The starting design is a 94-residue helical minibinder, modelled with its first and third helices lying against a CHRD domain-containing protein from Pseudomonadota.

Target sequence: MIRRTTLAVILAGFFAVPAFAAKEMPLTINLGAQNDSGETGTATLTPEGHKTKVVIELTNAPAGVAQPAHIHEGTCAKLDKAPKWKLEPVKDGKSTTMVPASLETILKDKTAINVHKSPDEIQVYVACGDIVHSKK

Starting design: SDEGLSPEELERKRIDEEAGKVMSKFEKIYDNAKEELKKNLSKEELQEIYDDLKKSRRKLKELMKKYLKAYAFILEDIIEAFSKIMGKYKEKIQ

Co-folded model of the target and the binder:
């Protein structure tokens, strides 16, 4: 009585996710409403060589208004009022900017993305988010 | 004066206050131009406002370069808004 026992080898393929430095991967942050604007959304910072692509997406942004946006030193709670990098204004809830700085450079100090209400109320803030790695 | 601030910190506070005043002034000029554009103005009235906007934009560029370099990126947004609204005036004038 000869039984061939076929050993089924179950290859539990453990796909190793490459361990990249956190500053080398795209970073998505939340943008919280400021001054009761109701404008909320996200910003995604993607490393592209020595530059960073910054994409802002806002909900409840006013139609037909170009909302100035920048990266500031500090946090949303305590911003340096002088912006460190310019972003394209948010139009119809969207902005795409190629920032001439690496994501590592942007993260070197505390920084935040801040969106201003309009060119004629530029000192009024409508959305802000700290540029940080951690997310709950 | 603020006690405990370095000379550099005091100068930065002065610059921040001056930048606030400059932004408020030019924001008002821009807002007024935006409101005037809604009216049915003559070509002569449109040209006068356009020329005033051009002069204001030139003055803002000068202030940015000479006194408010730290604010260049935010002042550039105001300057760009001036250029854009001046374009709307020019379209109506022709």
């Amino acid at each position: 009585m000869i039984r061939r026992t076929t050993l089924a080898v179950i290859l539990a393929g453990f796909f190793a996710v490459p361990a990249f430095a956190a500053k080398e991967m795209p970073l998505t942050i939340n943008l919280g409403a400021q001054n009761d604007s109701g404008e909320t959304g996200t910003a995604t910072l993607t490393p592209e060589g020595h530059k960073t692509k910054v994409v802002i997406e806002l909900t409840n942004a006013p139609a037909g208004v170009a909302q100035p946006a920048h990266i500031h030193e500090g946090t949303c709670a305590k911003l340096d009022k002088a912006p460190k990098w310019k972003l394209e204004p948010v139009k119809d809830g969207k902005s795409t900017t190629m920032v001439p700085a690496s994501l590592e450079t942007i993260l070197k100090d505390k920084t935040a993305i801040n969106v201003h209400k309009s060119p004629d109320e530029i000192q009024v803030y409508v959305a802000c988010g700290d540029i940080v790695h951690s997310k709950k | 004066s603020d006690e405990g601030l370095s000379p550099e910190e005091l100068e930065r506070k002065r610059i921040d206050e001056e930048a606030g005043k400059v932004m408020s002034k030019f924001e008002k000029i821009y807002d007024n131009a935006k409101e005037e554009l809604k009216k049915n103005l003559s070509k002569e009235e449109l040209q006068e406002i356009y020329d005033d906007l051009k002069k204001s934009r030139r003055k803002l560029k000068e202030l940015m370069k000479k006194y408010l370099k730290a604010y260049a990126f935010i002042l550039e947004d105001i300057i760009e808004a001036f250029s854009k609204i001046m374009g709307k005036y020019k379209e109506k004038i022709q």

Helix 1 runs along the target loop from P119 to Q123, which includes the acidic D120 and E121. Helix 3 covers the target's H70 and its stretch from P83 to K86, and both helices meet the target's I122. All structures and binding effects described here come from computation, not from measurement.

The first variant changes K to R at position 34 and A to I at position 70 of the binder. K34, in helix 1, forms a salt bridge with target D120, while the loop residue A70 grazes target A82 and P83. Computed binding goes down sharply, and no reliable complex is predicted. Arginine keeps the charge, so crowding by isoleucine is plausible, but the two effects cannot be separated.

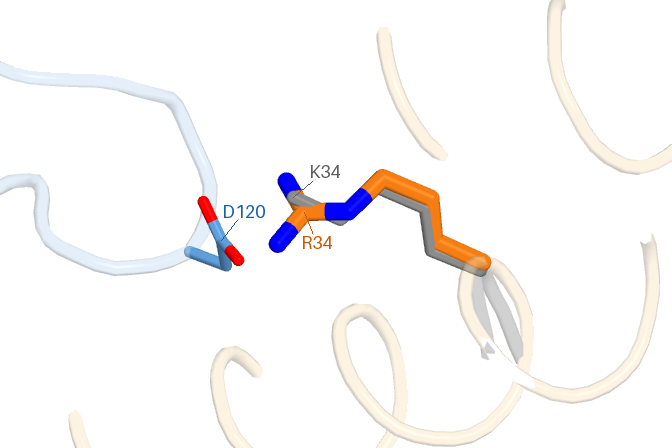
K to R at position 34 beside target D120, overlaid on the starting pose, with the old side chain gray, the new one orange and the target blue. Dashes in these pictures mark polar contacts in a single prediction; the discussion ignores those that don't recur across predictions.

Two helix 3 mutations follow, F to Y at position 73 and D to V at position 77. F73 lies across target P83, K84, W85 and K86. D77 touches target P68, hydrogen-bonds to H70 and forms a salt bridge with K86. The pair sends computed binding far down, leaving the binder's placement uncertain. Valine cannot make either polar bond, and tyrosine's hydroxyl may add a cost.

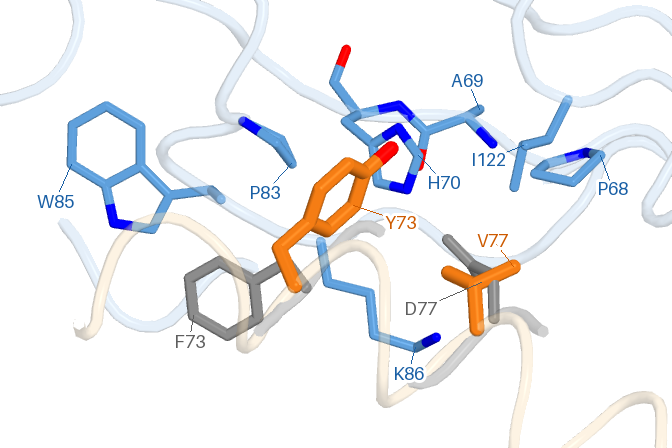
F to Y at position 73 and D to V at position 77 on the starting pose, near target H70, P83, W85 and K86.

Another variant combines E to D at position 27 with A to M at position 70. E27, in helix 1, rests against target D120, E121 and I122 and hydrogen-bonds to the backbone of I122 and Q123; A70 makes only glancing contact. Computed binding drops steeply, with no dependable structure to explain why. Aspartate keeps a negative charge beside the acidic loop while perhaps falling short of those backbone bonds.

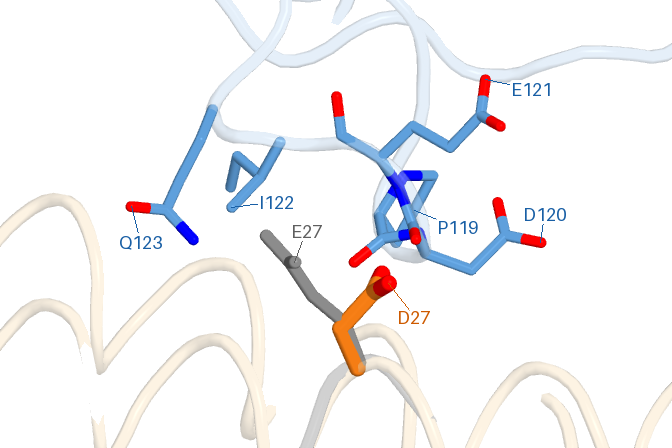
E to D at position 27 on the starting pose, with target P119 through Q123.

M to N at position 23 is paired with I to M at position 78. From helices 1 and 3 respectively, M23 and I78 both touch target I122, and M23 also meets Q123. There is a large fall in computed binding, and the binder finds no clear position. The pair may disturb the nonpolar cover over target I122.

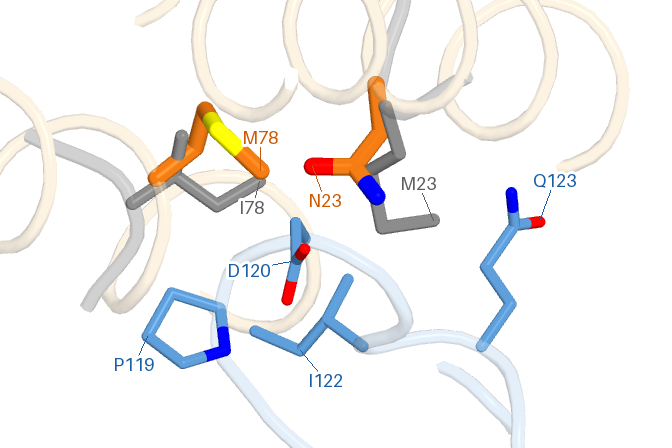
M to N at position 23 and I to M at position 78 on the starting pose, near target I122 and Q123.

Next come D to W at position 77 and K to Q at position 84. D77 bonds with target H70 and K86, while the binder's K84, also in helix 3, sits near the like-charged target K91. Computed binding goes far down, without a trustworthy pose. Replacing the small acid with a bulky ring probably outweighs any relief from repulsion.

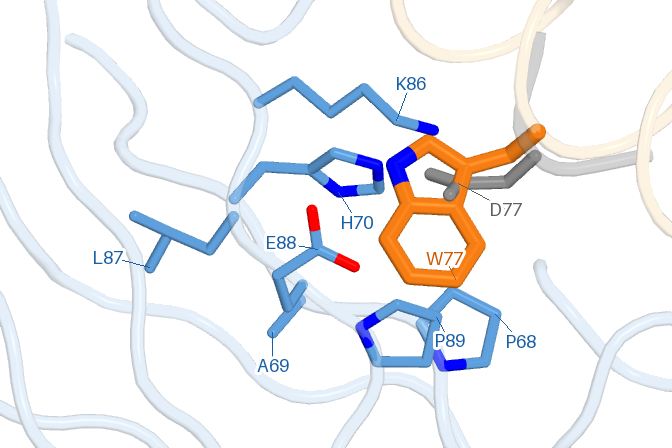
D to W at position 77 on the starting pose, among target P68, H70 and K86.

E to Q at position 27 accompanies Y to V at position 71. E27 holds the backbone of the target's acidic loop, and Y71, in the loop before helix 3, leans on target K81 and A82. Together they bring computed binding down heavily, and the complex is uncertain. Valine may be too short to replace the ring, although glutamine could also contribute.

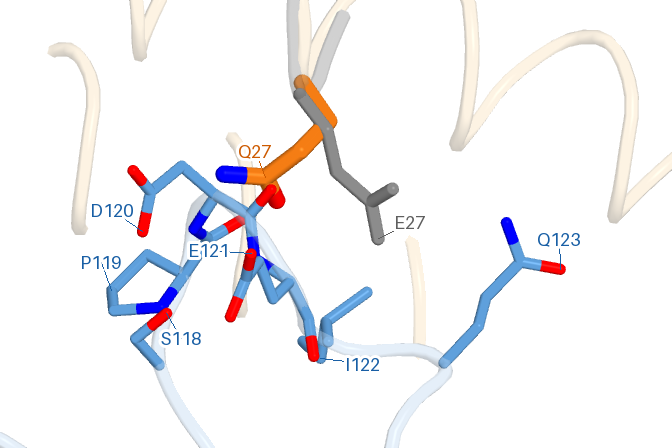
E to Q at position 27 on the starting pose, with target S118 through Q123.

A single mutation, D to A at position 77, trims the side chain that links target H70 and K86. Computed binding falls a long way, and no convincing pose remains. Alanine suits a helix and is unlikely to clash, so the loss points to the missing carboxylate.

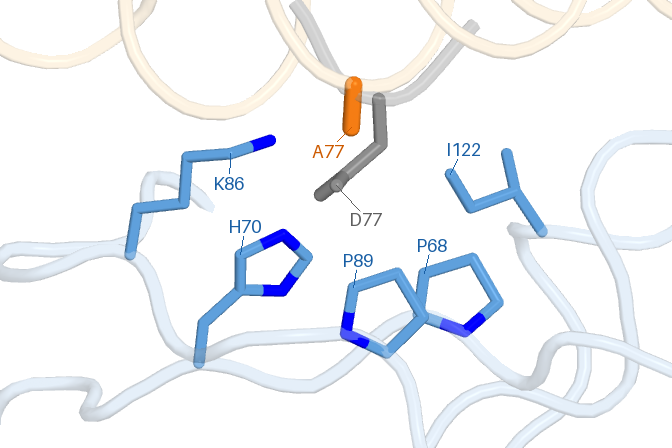
D to A at position 77 on the starting pose, near target P68, H70 and K86.

E to G at position 27 removes the side chain that hydrogen-bonds to the backbone of target I122 and Q123. Computed binding goes up sharply, and this becomes the working design. G27 only brushes target P119 and D120. Glutamate's bonds apparently did not repay the cost of fitting its bulk and negative charge against an acidic loop.

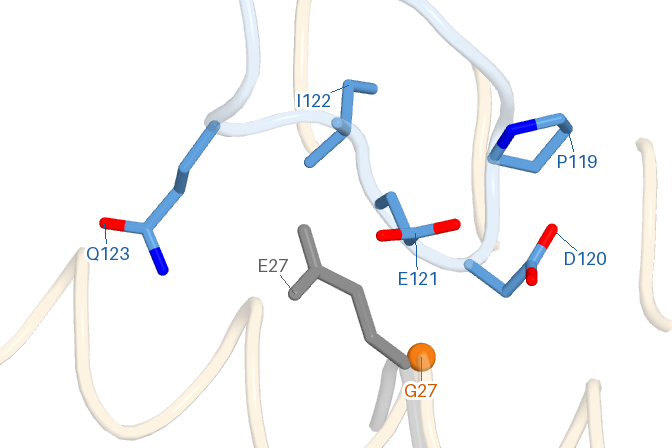
E to G at position 27, with target P119 through Q123.

On that background come D to R at position 31 and L to G at position 75. D31, in helix 1, presses against the like-charged target D120, whereas L75, in helix 3, has no lasting target contact. Computed binding rises, and both mutations are carried forward. R31 still touches D120 and now hydrogen-bonds to its backbone, though a bond from the binder's F73 backbone to target H70 is lost. Charge reversal is the likelier cause, but it is not tested alone.

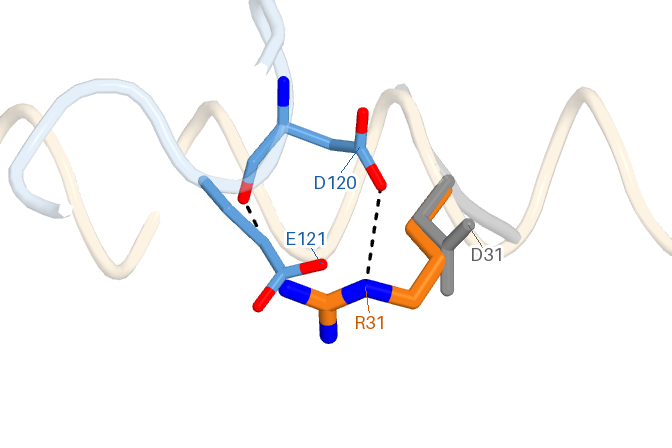
D to R at position 31, beside target D120 and E121.

Y to D at position 67 alters a helix 2 residue that makes no consistent contact with the target. Against the working design, computed binding is far down, and the pose becomes unreliable. Interface contacts do not explain this; the tyrosine may support the binder's own fold.

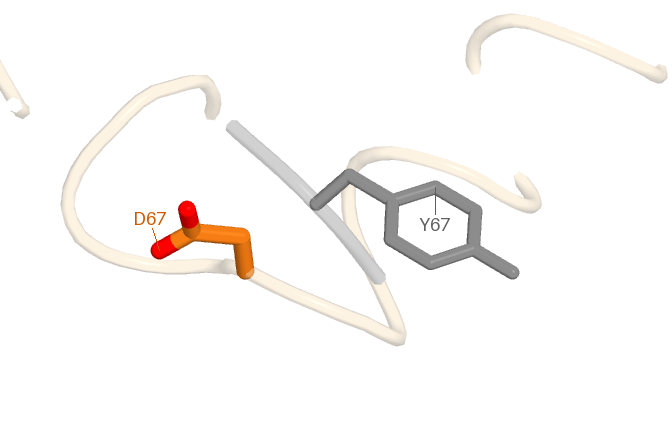
Y to D at position 67, with no target residue near enough to draw.

D to Q at position 77 puts a neutral amide in place of the acid that meets target P68, H70 and K86. The result is a steep drop in computed binding. Q77 keeps the P68 contact and the H70 hydrogen bond but lacks the salt bridge, and the binder's Y30 loses touch with target P119. This suggests that hydrogen bonding cannot stand in for the charge.

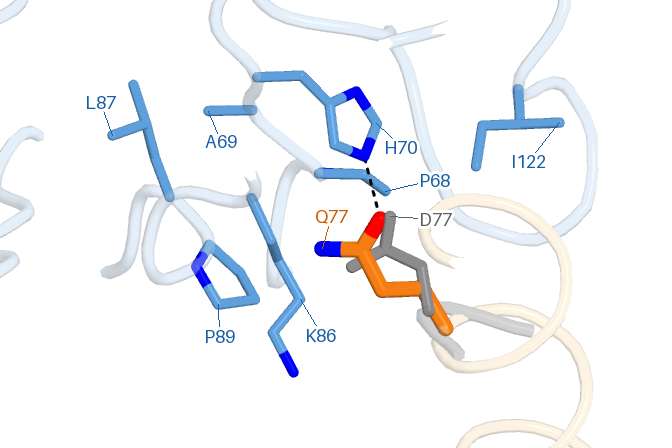
D to Q at position 77, among target P68, H70 and K86.

The next variant carries G to A at position 27 and F to S at position 73. G27 skims the acidic loop, and F73 spans target P83 through K86. Computed binding goes down by a wide margin. A27 touches target D120, S73 reaches only K86, and the binder's M23 loses target I122. The missing ring is the likeliest cause, though alanine may also displace helix 1.

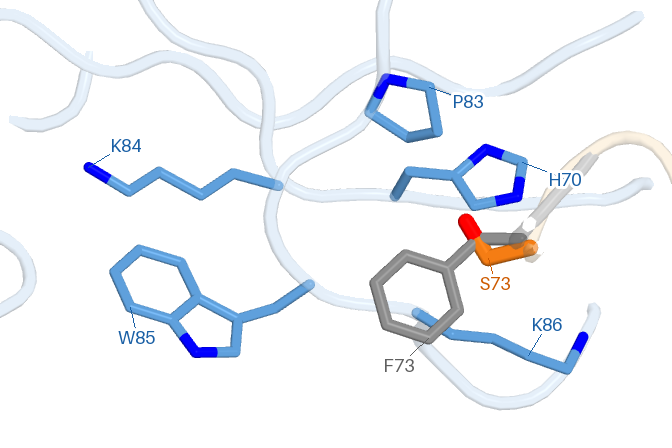
F to S at position 73, with target H70 and P83 through K86.

R to I at position 12 is combined with F to Y at position 73. R12, in helix 1, forms a salt bridge with target D80, just before the stretch that F73 covers. Computed binding falls sharply, and the complex is poorly defined. Isoleucine cannot keep the bridge, but this is also the second loss involving Y73, so either mutation could be responsible.

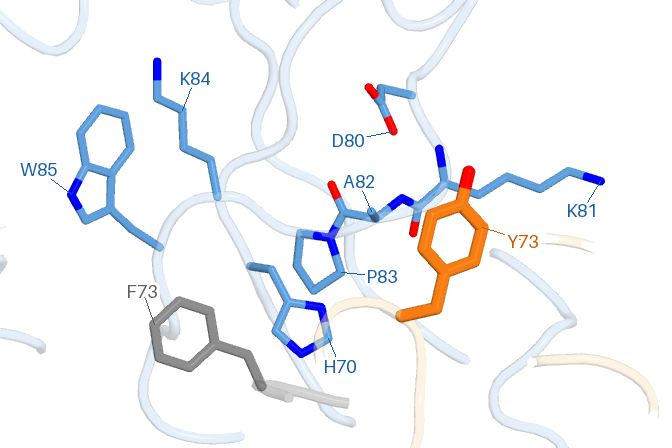
F to Y at position 73 on the working design's pose, with target H70 and D80 through W85.

M to V at position 23 comes with E to D at position 80. M23 contacts target I122 and Q123, and E80, in helix 3, forms a salt bridge with target K86. Computed binding holds about level, so the working design stays. V23 keeps both contacts, while the shorter acid loses its bridge. The binder's D77 gains contact with target I122, and its G20 loses a backbone hydrogen bond to target Q123. This second bridge to K86 seems dispensable.

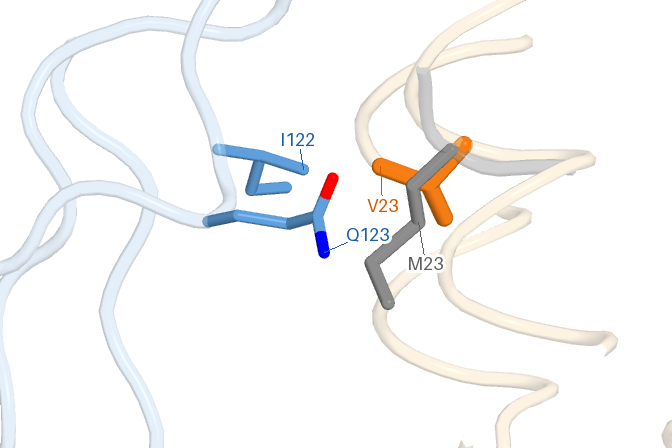
M to V at position 23, beside target I122 and Q123.

Within helix 1, M to Q at position 23 joins Y to L at position 30. M23 lies on target I122 and Q123, and Y30 on target P119 and D120. Computed binding goes up, and both mutations enter the working design. Glutamine keeps methionine's partners, while leucine touches only D120. No new contact explains the gain; a smaller, helix-favoring leucine may simply fit better.

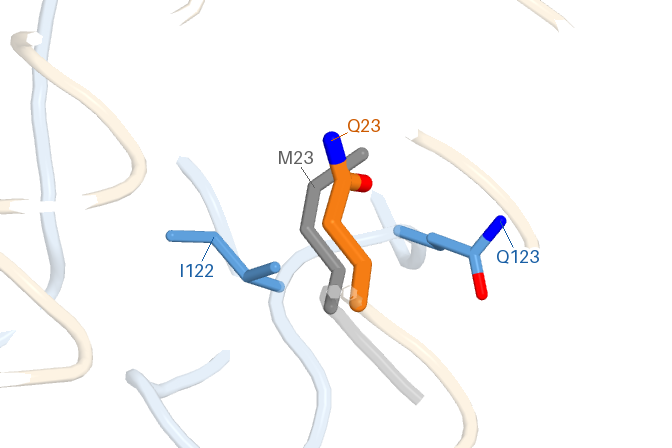
M to Q at position 23, beside target I122 and Q123.

F to D at position 73 exchanges the ring lying on target P83 through K86 for a small acid. Computed binding goes far down, and no credible pose emerges. Despite its lysines, this patch seems to need broad nonpolar contact more than an opposite charge.

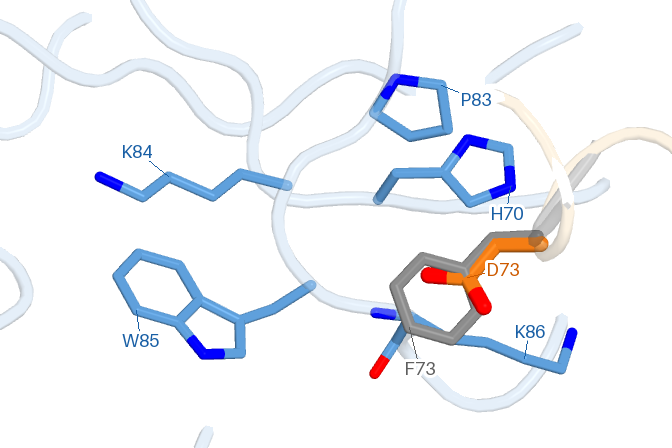
F to D at position 73 on the working design's pose, with target H70 and P83 through K86.

Q to M at position 23 restores the original residue where glutamine touches target I122 and Q123. Computed binding is essentially unchanged, and the working design keeps glutamine. Methionine makes the same contacts, which suggests that the earlier gain came mainly from leucine at position 30.

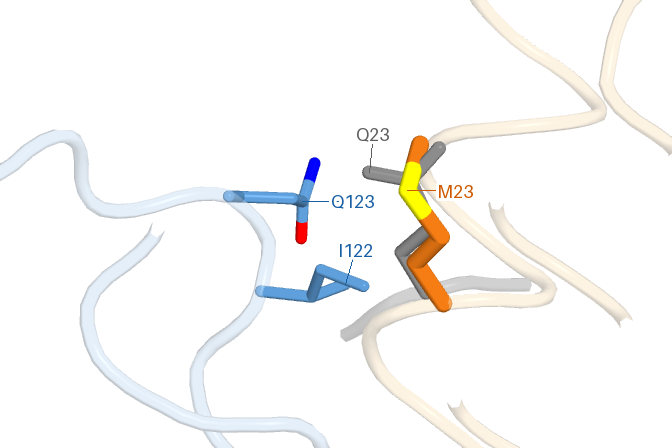
Q to M at position 23, beside target I122 and Q123.

Y to W at position 71 and F to V at position 73 change two aromatics that together cover target K81 through K86. Computed binding drops heavily, with no well-defined complex. Valine probably covers too little of the patch, although the larger tryptophan may also fit poorly.

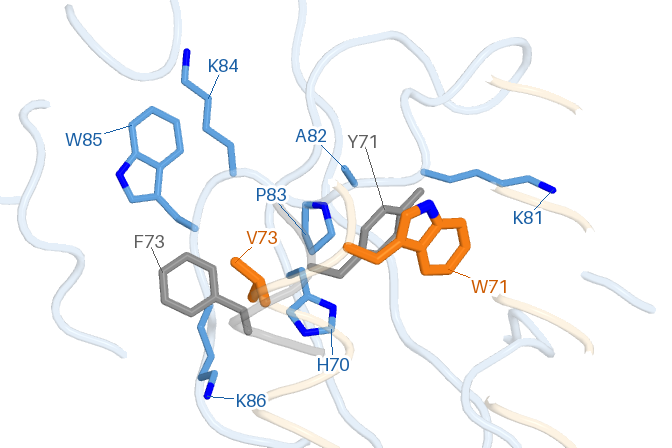
Y to W at position 71 and F to V at position 73, with target H70 and K81 through K86.

The best design overall carries Q23, G27, L30, R31 and G75. Its computed binding is far above that of the start, and its interface is predicted with confidence.

Final design: SDEGLSPEELERKRIDEEAGKVQSKFGKILRNAKEELKKNLSKEELQEIYDDLKKSRRKLKELMKKYLKAYAFIGEDIIEAFSKIMGKYKEKIQ

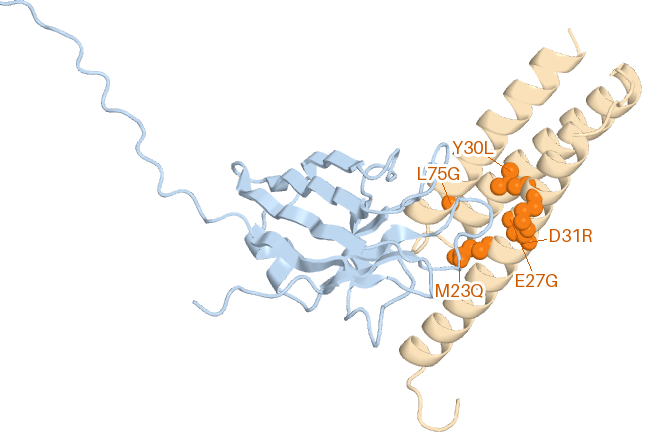
The whole final complex, with the target pale blue, the binder pale orange and the side chains that differ from the start as orange spheres.

On helix 3, the predictions favor aspartate at position 77, bonded to target H70 and K86, and phenylalanine at position 73, spread over target P83 through K86. Every variant that replaces either loses much of its computed binding. Nearby, the binder's I74, I78 and A81 supply nonpolar contact with target P83, I122 and P119, though none is tested alone.

On helix 1, facing the acidic loop, they favor less bulk and no negative charge: glycine at position 27, probably leucine at 30 and, less certainly, arginine at 31. Position 23 accepts methionine or glutamine, and apparently valine. The salt bridges from binder R12 and K34 and the ring of Y71 are prudent to keep, although the evidence comes only from paired mutations. The predictions argue against placing acids beside target D120, and against assuming that a binder residue outside the interface, such as Y67, is free to change.